# Antibody Fv variants against a halobacterial DUF433 protein

The target is a DUF433 domain-containing protein from Halobacteria, possibly a single domain of the full protein.

Target sequence: MSSTVQIVKTPDILHGKPRVEGTRVGVLQVGELVRQRQWSISEVADQLGLDDAQVRAATEYYDEHPELMDTLRAQKEARKRSVTQQSQAE

Starting Fv, with heavy (HC) and light (LC) chains each numbered sequentially: VH: EVQLVESGGGLVQPGGSLRLSCAASGFFLVLFNIHWVRQAPGKGLEWVASIQLAEGYLYYADSVKGRFTISADTSKNTAYLQMNSLRAEDTAVYYCAREIFNKDSIDIALGYWGQGTLVTVSS VL: DIQMTQSPSSLSASVGDRVTITCRASQSIRNNPAWYQQKPGKAPKLLIYSTSRLQSGVPSRFSGSRSGTDFTLTISSLQPEDFATYYCQQDYTDPVTFGQGTKVEIK

Modelled complex:
């Protein structure tokens, strides 16, 4: 089946990270659910308010870009530490 | 079904502290963005803080920055708002709210709200 | 920060009236805004998002529209359960901001 679902990067949405076009749902989040937590496509779609095709497109992109996903995951963890320290700094 | 239940409000003196809880059910907290919105008696809605757990971002209104800390315990499916150095102007009903996700929209709207918990800061 | 300025602050109307509430954004926010209804002692309820999209379960007498940076909530025929306070909200840029509210009262 030809996919009409695109993965896009837009600086002002999700800080430029890859996302399902037309949504604020990031590829990393979808891929982690499908591949790391082994949720079915339909469970992810139901939980995140997506179509199955959108989940498949995000998962495919996730599988095709493992180094990017590793980078984004590491940045997320570092970001959580940094923001916690900022919120304490008044 | 999606539900949010706030707790932890009460009467506290200026300079005091409270921790509010937002217990979530019907969805996994880690997947969604949670907001705290407050409403002073007889006044409008004021956004206070947000946690974007899927991405690890935290945001605060200028009026609370440095005094309030938003956090979550994903194992308990619960978000928290730690409120320190409380002032009279922090007196309000505090709501937690979850965004709707929309397969055809990038816009964010708060589709799910708890019933609120009252915080009164009074000498 | 983007300011959302609502008008009027309050209005009195009768059942069956057409009611219009306006929210002006301080800068372009495209079709971002949402609208909420709140009754006394209750949490806000989402009515409309992305300017004109009706939330599930909201009666079709509610509608939203845009002209430039002016956003409008319209109730085509006011019902007894519609007496409430209405808020607009943007999240086009951080931080999230709400309008100051419009109270709709029975005449």

All structures and binding outcomes here come from computational prediction, and none has been measured experimentally.

## 1. HC F32H

The change HC F32H, in CDR-H1, is predicted to be advantageous relative to the starting design. Phenylalanine only grazes target Q47, and histidine does the same, so the contacts do not explain the gain. A smaller, more polar ring may simply suit this peripheral position. The variant becomes the best design so far.

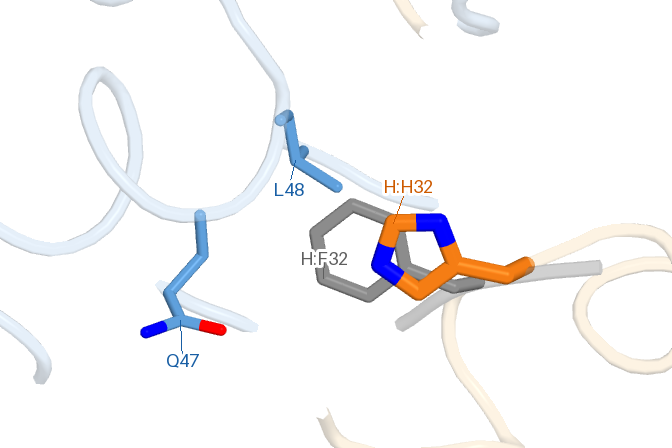
HC F32H near target Q47 and L48, with the old side chain in gray, the new one in orange and target residues in blue. In every panel, a dashed line is a polar contact in that particular model; the text goes by what most predictions agree on, which may be fewer bonds.

## 2. HC K103P

With HC K103P, in CDR-H3, the modelled interaction gets weaker. The lysine lies against target D51 and forms a salt bridge with it, while its backbone hydrogen-bonds to target G49 and Q54. Proline, which has neither a positive charge nor an amide hydrogen, keeps only glancing contacts with target G22, T23, G49 and Q54. HC F101 gains contact with target G49, but HC L31 loses its backbone hydrogen bond to target Q29. The lost polar interactions probably account for the result, and the lysine stays.

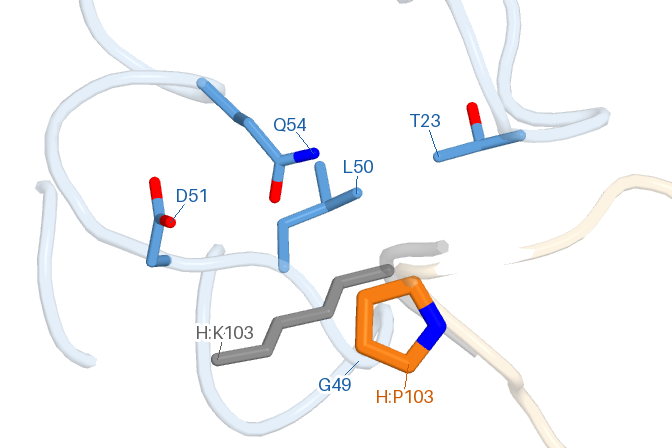
HC K103P with target T23, G49, L50, D51 and Q54.

## 3. HC Q52D

In CDR-H2, HC Q52D is computed to be favorable. Both side chains make only marginal contact with target L14. The new interaction appears elsewhere, as a salt bridge between LC R30 and target D12. The short, charged aspartate may therefore act indirectly, through the shape of the loop or the seating of the Fv. HC D52 joins H32 in the best design so far.

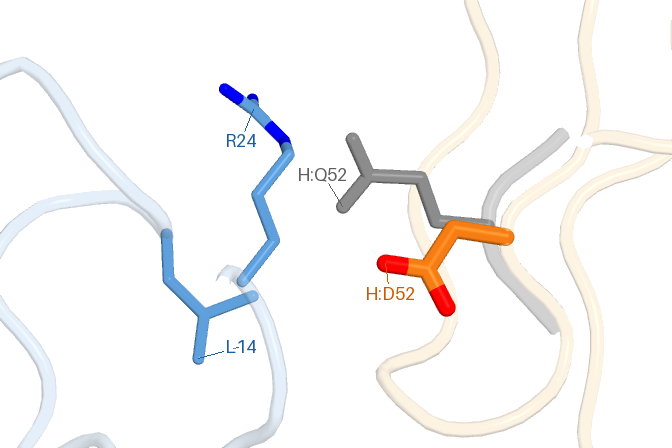
HC Q52D with target L14 and R24.

## 4. HC L58T and HC I106T

Together, HC L58T in CDR-H2 and HC I106T in CDR-H3 make the modelled interaction stronger. HC T58 rests against target V83, as the leucine does. HC T106 keeps the isoleucine's contacts with target I13 and T23 and its backbone hydrogen bond to R24, and now also packs against that arginine. In addition, HC I51 meets target V83 and HC Y57 settles against target K17.

Threonine retains a methyl group for packing and adds a hydroxyl, which may suit these partly polar surroundings. The gain cannot be assigned to either change alone, and both are carried forward.

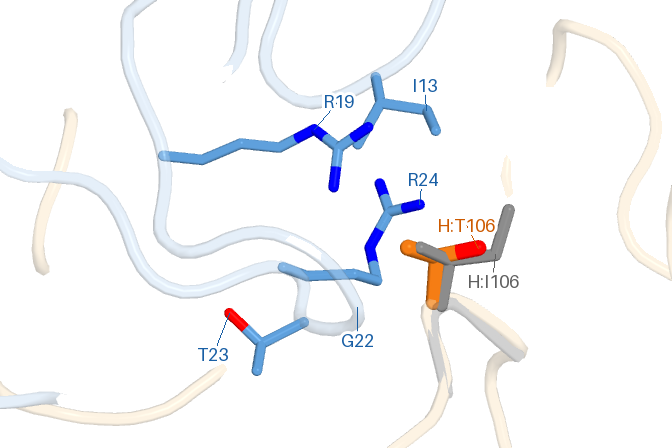
HC I106T with target I13, R19, G22, T23 and R24.

## 5. HC K103P

HC K103P, now made in the design carrying HC D52, T58 and T106, is predicted to be severely damaging. In this background the lysine lies along target L50 and D51, with the salt bridge to D51 and the backbone hydrogen bond to Q54. The proline variant cannot be placed reliably on the target, so it has no contacts to interpret. Loss of the charge pair and a constrained CDR-H3 backbone are both plausible causes, and the change is rejected.

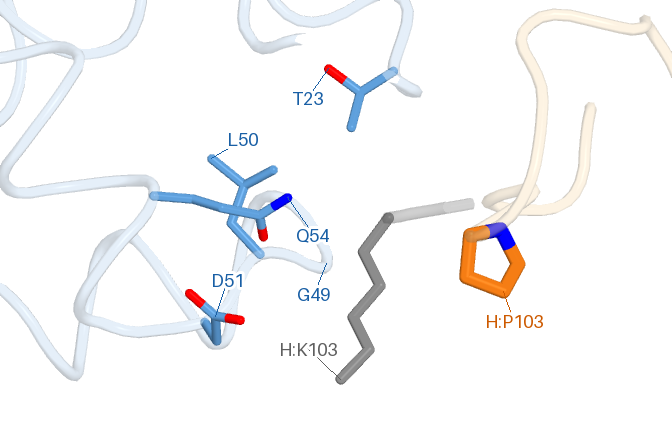
HC K103P with target T23, G49, L50, D51 and Q54.

## 6. HC Y57N and HC T106S

Combining HC Y57N in CDR-H2 with HC T106S in CDR-H3 is computed to be highly unfavorable. The tyrosine fits against target H15, K17 and R79 and hydrogen-bonds to K17 and R79, while the threonine contacts target I13, T23 and R24. With the aromatic ring and the threonine methyl both removed, no trustworthy binding geometry emerges. This variant cannot separate the two effects, and neither change is kept.

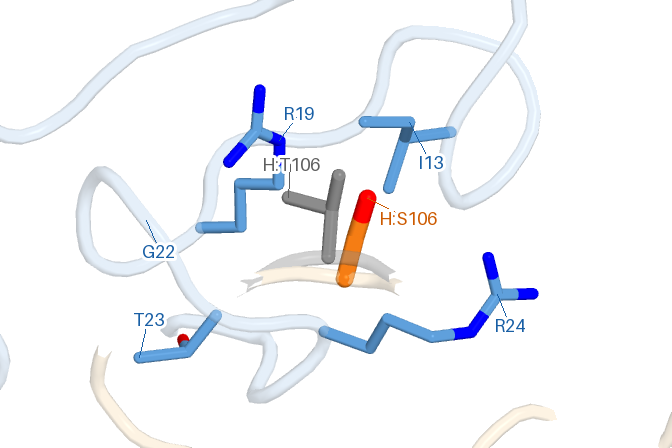
HC T106S with target I13, R19, G22, T23 and R24.

## 7. HC L31H

The modelled interaction weakens with HC L31H, in CDR-H1. Leucine sits against a hydrophobic patch formed by target L33, W39 and L48, with its backbone hydrogen-bonded to Q29. Histidine contacts target L33, Q47 and L48 but gives up W39 and the hydrogen bond. Nearby, HC F28 loses its packing against target W39 and Q47. A flat, polar ring appears to fit this patch less well than a branched aliphatic chain, and the leucine remains.

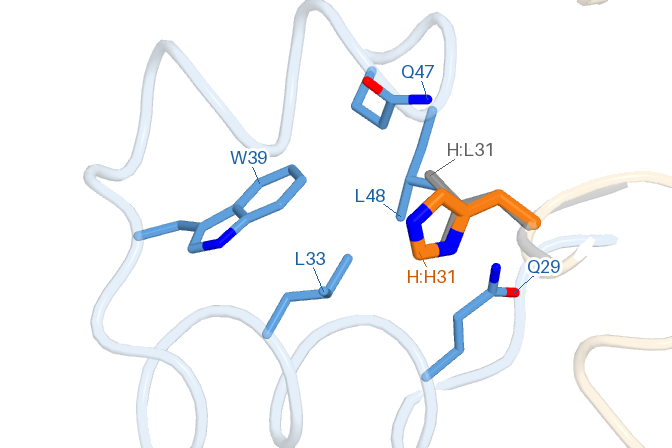
HC L31H with target Q29, L33, W39, Q47 and L48.

## 8. HC L53G

The CDR-H2 change HC L53G is predicted to be very damaging. The backbone hydrogen bond to target K80 survives, and HC E55 even gains contact with target K17, so the contacts offer no explanation. The leucine may support the loop's conformation, which glycine would leave more flexible. The best design so far is unchanged.

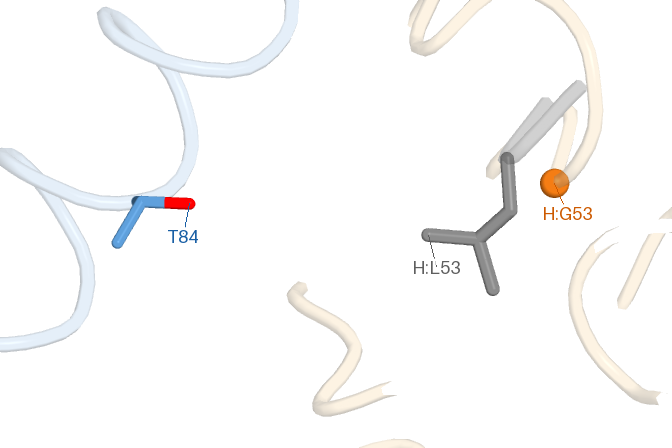
HC L53G near target T84.

## 9. HC D52V

HC D52V, in CDR-H2, is computed to be unfavorable. Aspartate brushes target L14, whereas valine has no persistent contact with the target. HC E99 gains a salt bridge to target R24, but HC Y57 loses its packing against target K17 and its hydrogen bond to R79, and HC Y59 loses its packing against target H15. Aspartate thus fares better than either glutamine or valine, perhaps because it helps position the rest of the loop. It is retained.

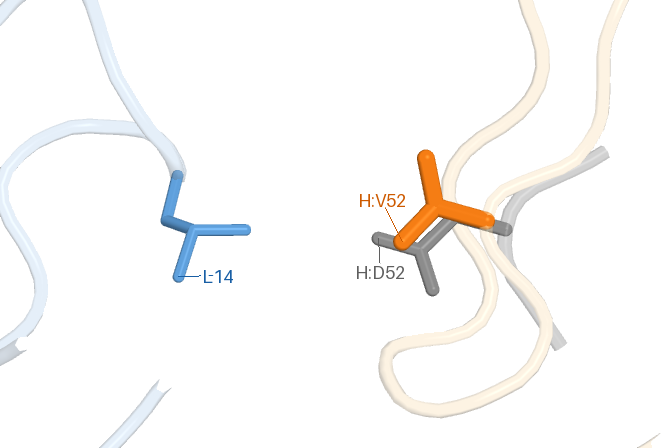
HC D52V with target L14.

## 10. HC K103L

With HC K103L in CDR-H3, the modelled interaction gets much weaker. Leucine loses the lysine's interactions with target L50, D51 and Q54 and only skims G22, T23 and R24. HC N102 gains a hydrogen bond to the backbone of target G49, but HC L31 loses its bond to target Q29, and HC Y57 and Y59 no longer pack against target K17 and H15, respectively.

Unlike proline, leucine has a normal backbone amide, so the shared penalty points to the lysine side chain and its pairing with target D51. The change is not adopted.

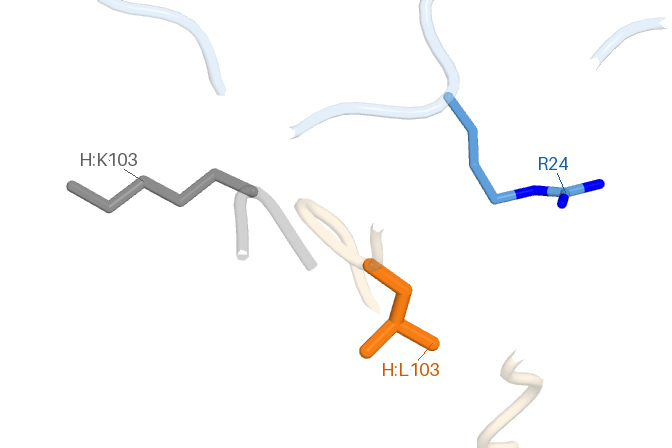
HC K103L near target R24, with the old binder superimposed on the new pose.

## 11. HC Y57N

On its own, HC Y57N is computed to be strongly unfavorable, and the position of the Fv on the target again becomes uncertain. Asparagine can form hydrogen bonds, but it probably lacks the reach and broad face with which tyrosine engages target H15, K17 and R79. This CDR-H2 change suffices to reproduce the large loss in variant 6, which leaves the effect of HC T106S unknown. The tyrosine is kept.

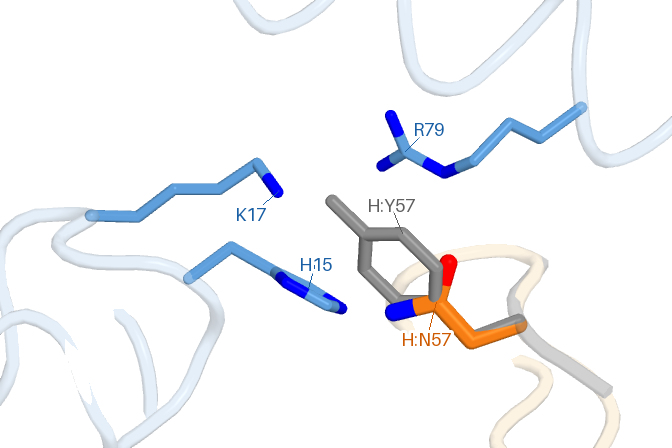
HC Y57N with target H15, K17 and R79.

## 12. HC F28V

HC F28V, in CDR-H1, is predicted to be highly damaging. Phenylalanine lies against target W39 and Q47, whereas valine loses the tryptophan and hardly reaches the glutamine. Both side chains are nonpolar, which suggests that this site needs the size or aromatic surface of the ring as well. The best design so far keeps HC F28.

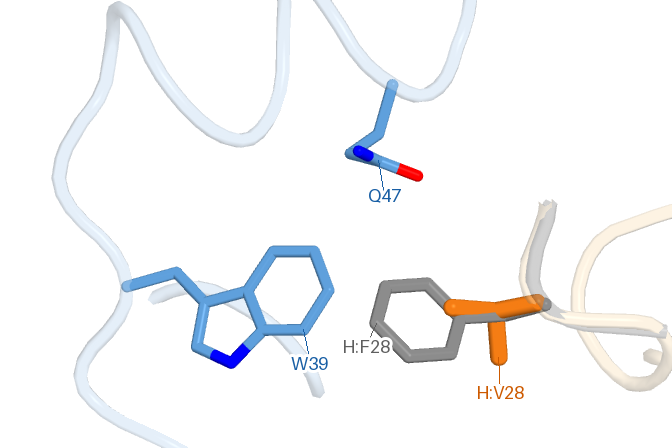
HC F28V with target W39 and Q47.

## 13. HC F101L

The modelled interaction gets stronger with HC F101L, in CDR-H3. Phenylalanine contacts target L48, and leucine preserves that contact while adding G49. The smaller, branched side chain may fit more closely where the target helix gives way to a loop and glycine leaves the backbone exposed. This variant becomes the best design so far.

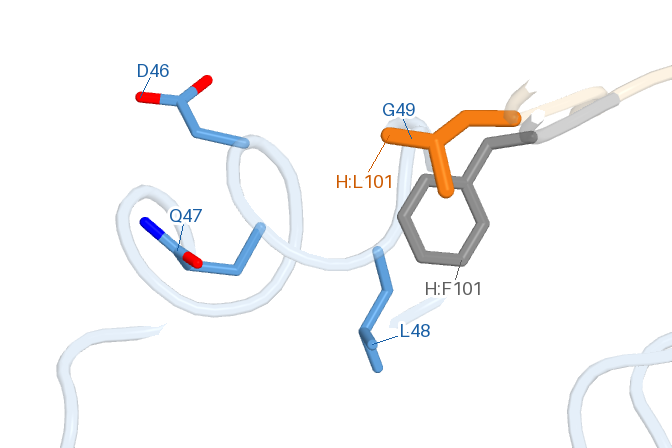
HC F101L with target D46, Q47, L48 and G49.

## 14. HC S105G

The CDR-H3 change HC S105G is computed to be unfavorable. Serine and glycine make the same main-chain hydrogen bond with target G22, so no lost contact accounts for the difference. Glycine's extra flexibility could make the bound loop shape more costly to adopt. The serine stays.

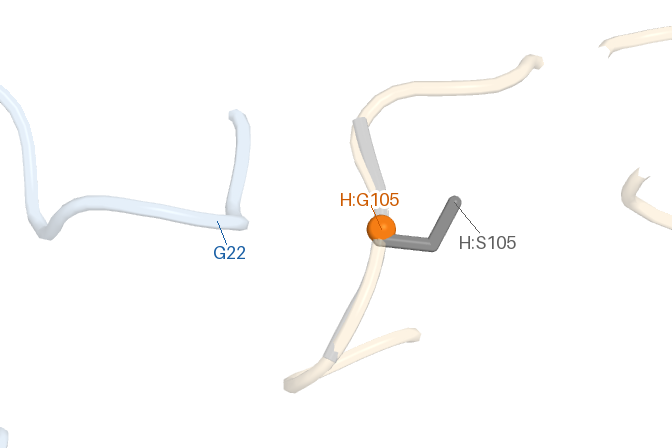
HC S105G with target G22.

## 15. HC G56E

HC G56E, in CDR-H2, is predicted to be tolerated, with essentially no net change. Glycine makes only faint contact with target R79, K80 and V83. Glutamate packs against the basic helix residues K76, R79 and K80, though without a salt bridge. HC A54 gains a backbone hydrogen bond to target K76, and HC E55 gains contact with target L14.

In exchange, HC I51 loses its packing against target V83, and backbone hydrogen bonds disappear between HC L53 and target K80 and between framework residue HC A72 and target V83. Gains and losses appear to cancel, and the change is not carried forward.

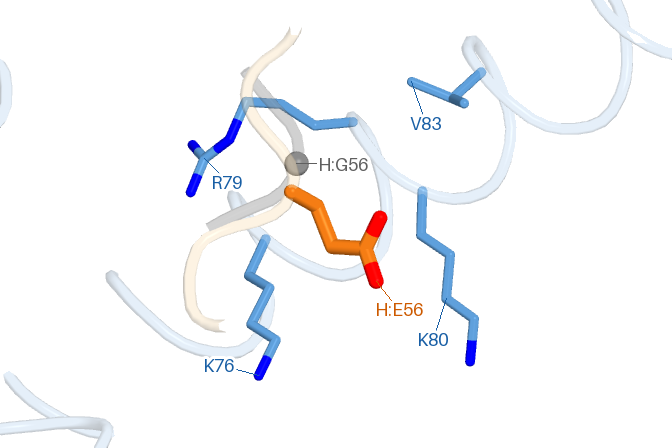
HC G56E with target K76, R79, K80 and V83.

## 16. HC L31R

HC L31R, in CDR-H1, is predicted to be severely damaging, and the modelled complex is too uncertain to interpret. A long, charged side chain is probably a poor replacement for leucine against target L33, W39 and L48. Together with the histidine variant, this suggests that the patch prefers a nonpolar partner. The change is rejected.

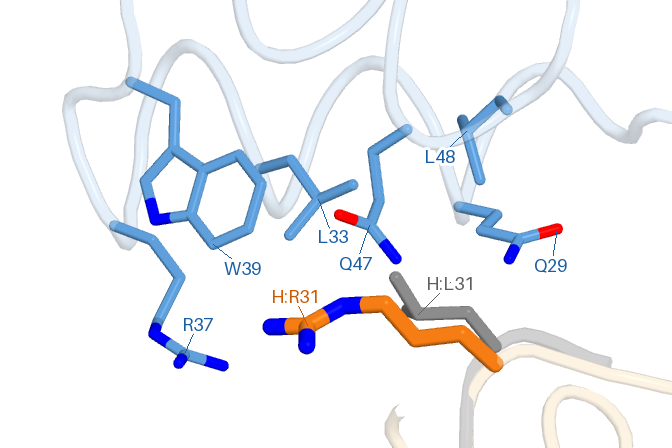
HC L31R with target Q29, L33, R37, W39, Q47 and L48.

## Final design and target preferences

The best design overall is variant 13, which carries HC F32H, Q52D, L58T, F101L and I106T with the LC unchanged. Its interface is modelled with confidence, and it is predicted to bind far better than the starting design.

Final sequence: VH: EVQLVESGGGLVQPGGSLRLSCAASGFFLVLHNIHWVRQAPGKGLEWVASIDLAEGYTYYADSVKGRFTISADTSKNTAYLQMNSLRAEDTAVYYCAREILNKDSTDIALGYWGQGTLVTVSS VL: DIQMTQSPSSLSASVGDRVTITCRASQSIRNNPAWYQQKPGKAPKLLIYSTSRLQSGVPSRFSGSRSGTDFTLTISSLQPEDFATYYCQQDYTDPVTFGQGTKVEIK

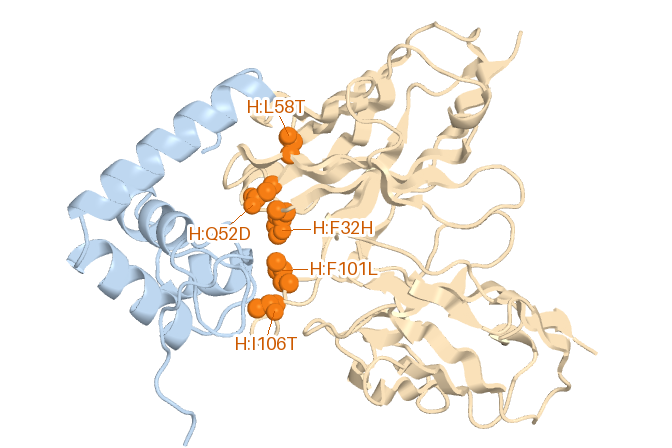
The final complex, with the target in pale blue, the binder in pale orange and side chains that differ from the start as orange spheres.

The predictions favor an HC-dominated interface with three main anchors. The target surface around L33, W39, Q47 and L48 prefers a large aromatic at HC 28 and leucine at HC 31, and leucine at HC 101 fits the adjoining L48 and G49 better than phenylalanine. Target H15, K17 and R79 favor tyrosine at HC 57, which both packs and hydrogen-bonds, alongside the salt bridge from HC E55 to R79. Target D51 favors the positive charge of HC K103.

Around these anchors, the predictions favor histidine at HC 32, aspartate at HC 52, and threonines at HC 58 and 106, the last two assessed only as a pair. They disfavor smaller side chains at HC 28 and 57, polar or charged ones at HC 31, valine at HC 52, and proline or leucine at HC 103. Glycine is also best avoided at HC 53 and 105, where side chains appear to matter even though the hydrogen bonds to the target come from the backbone.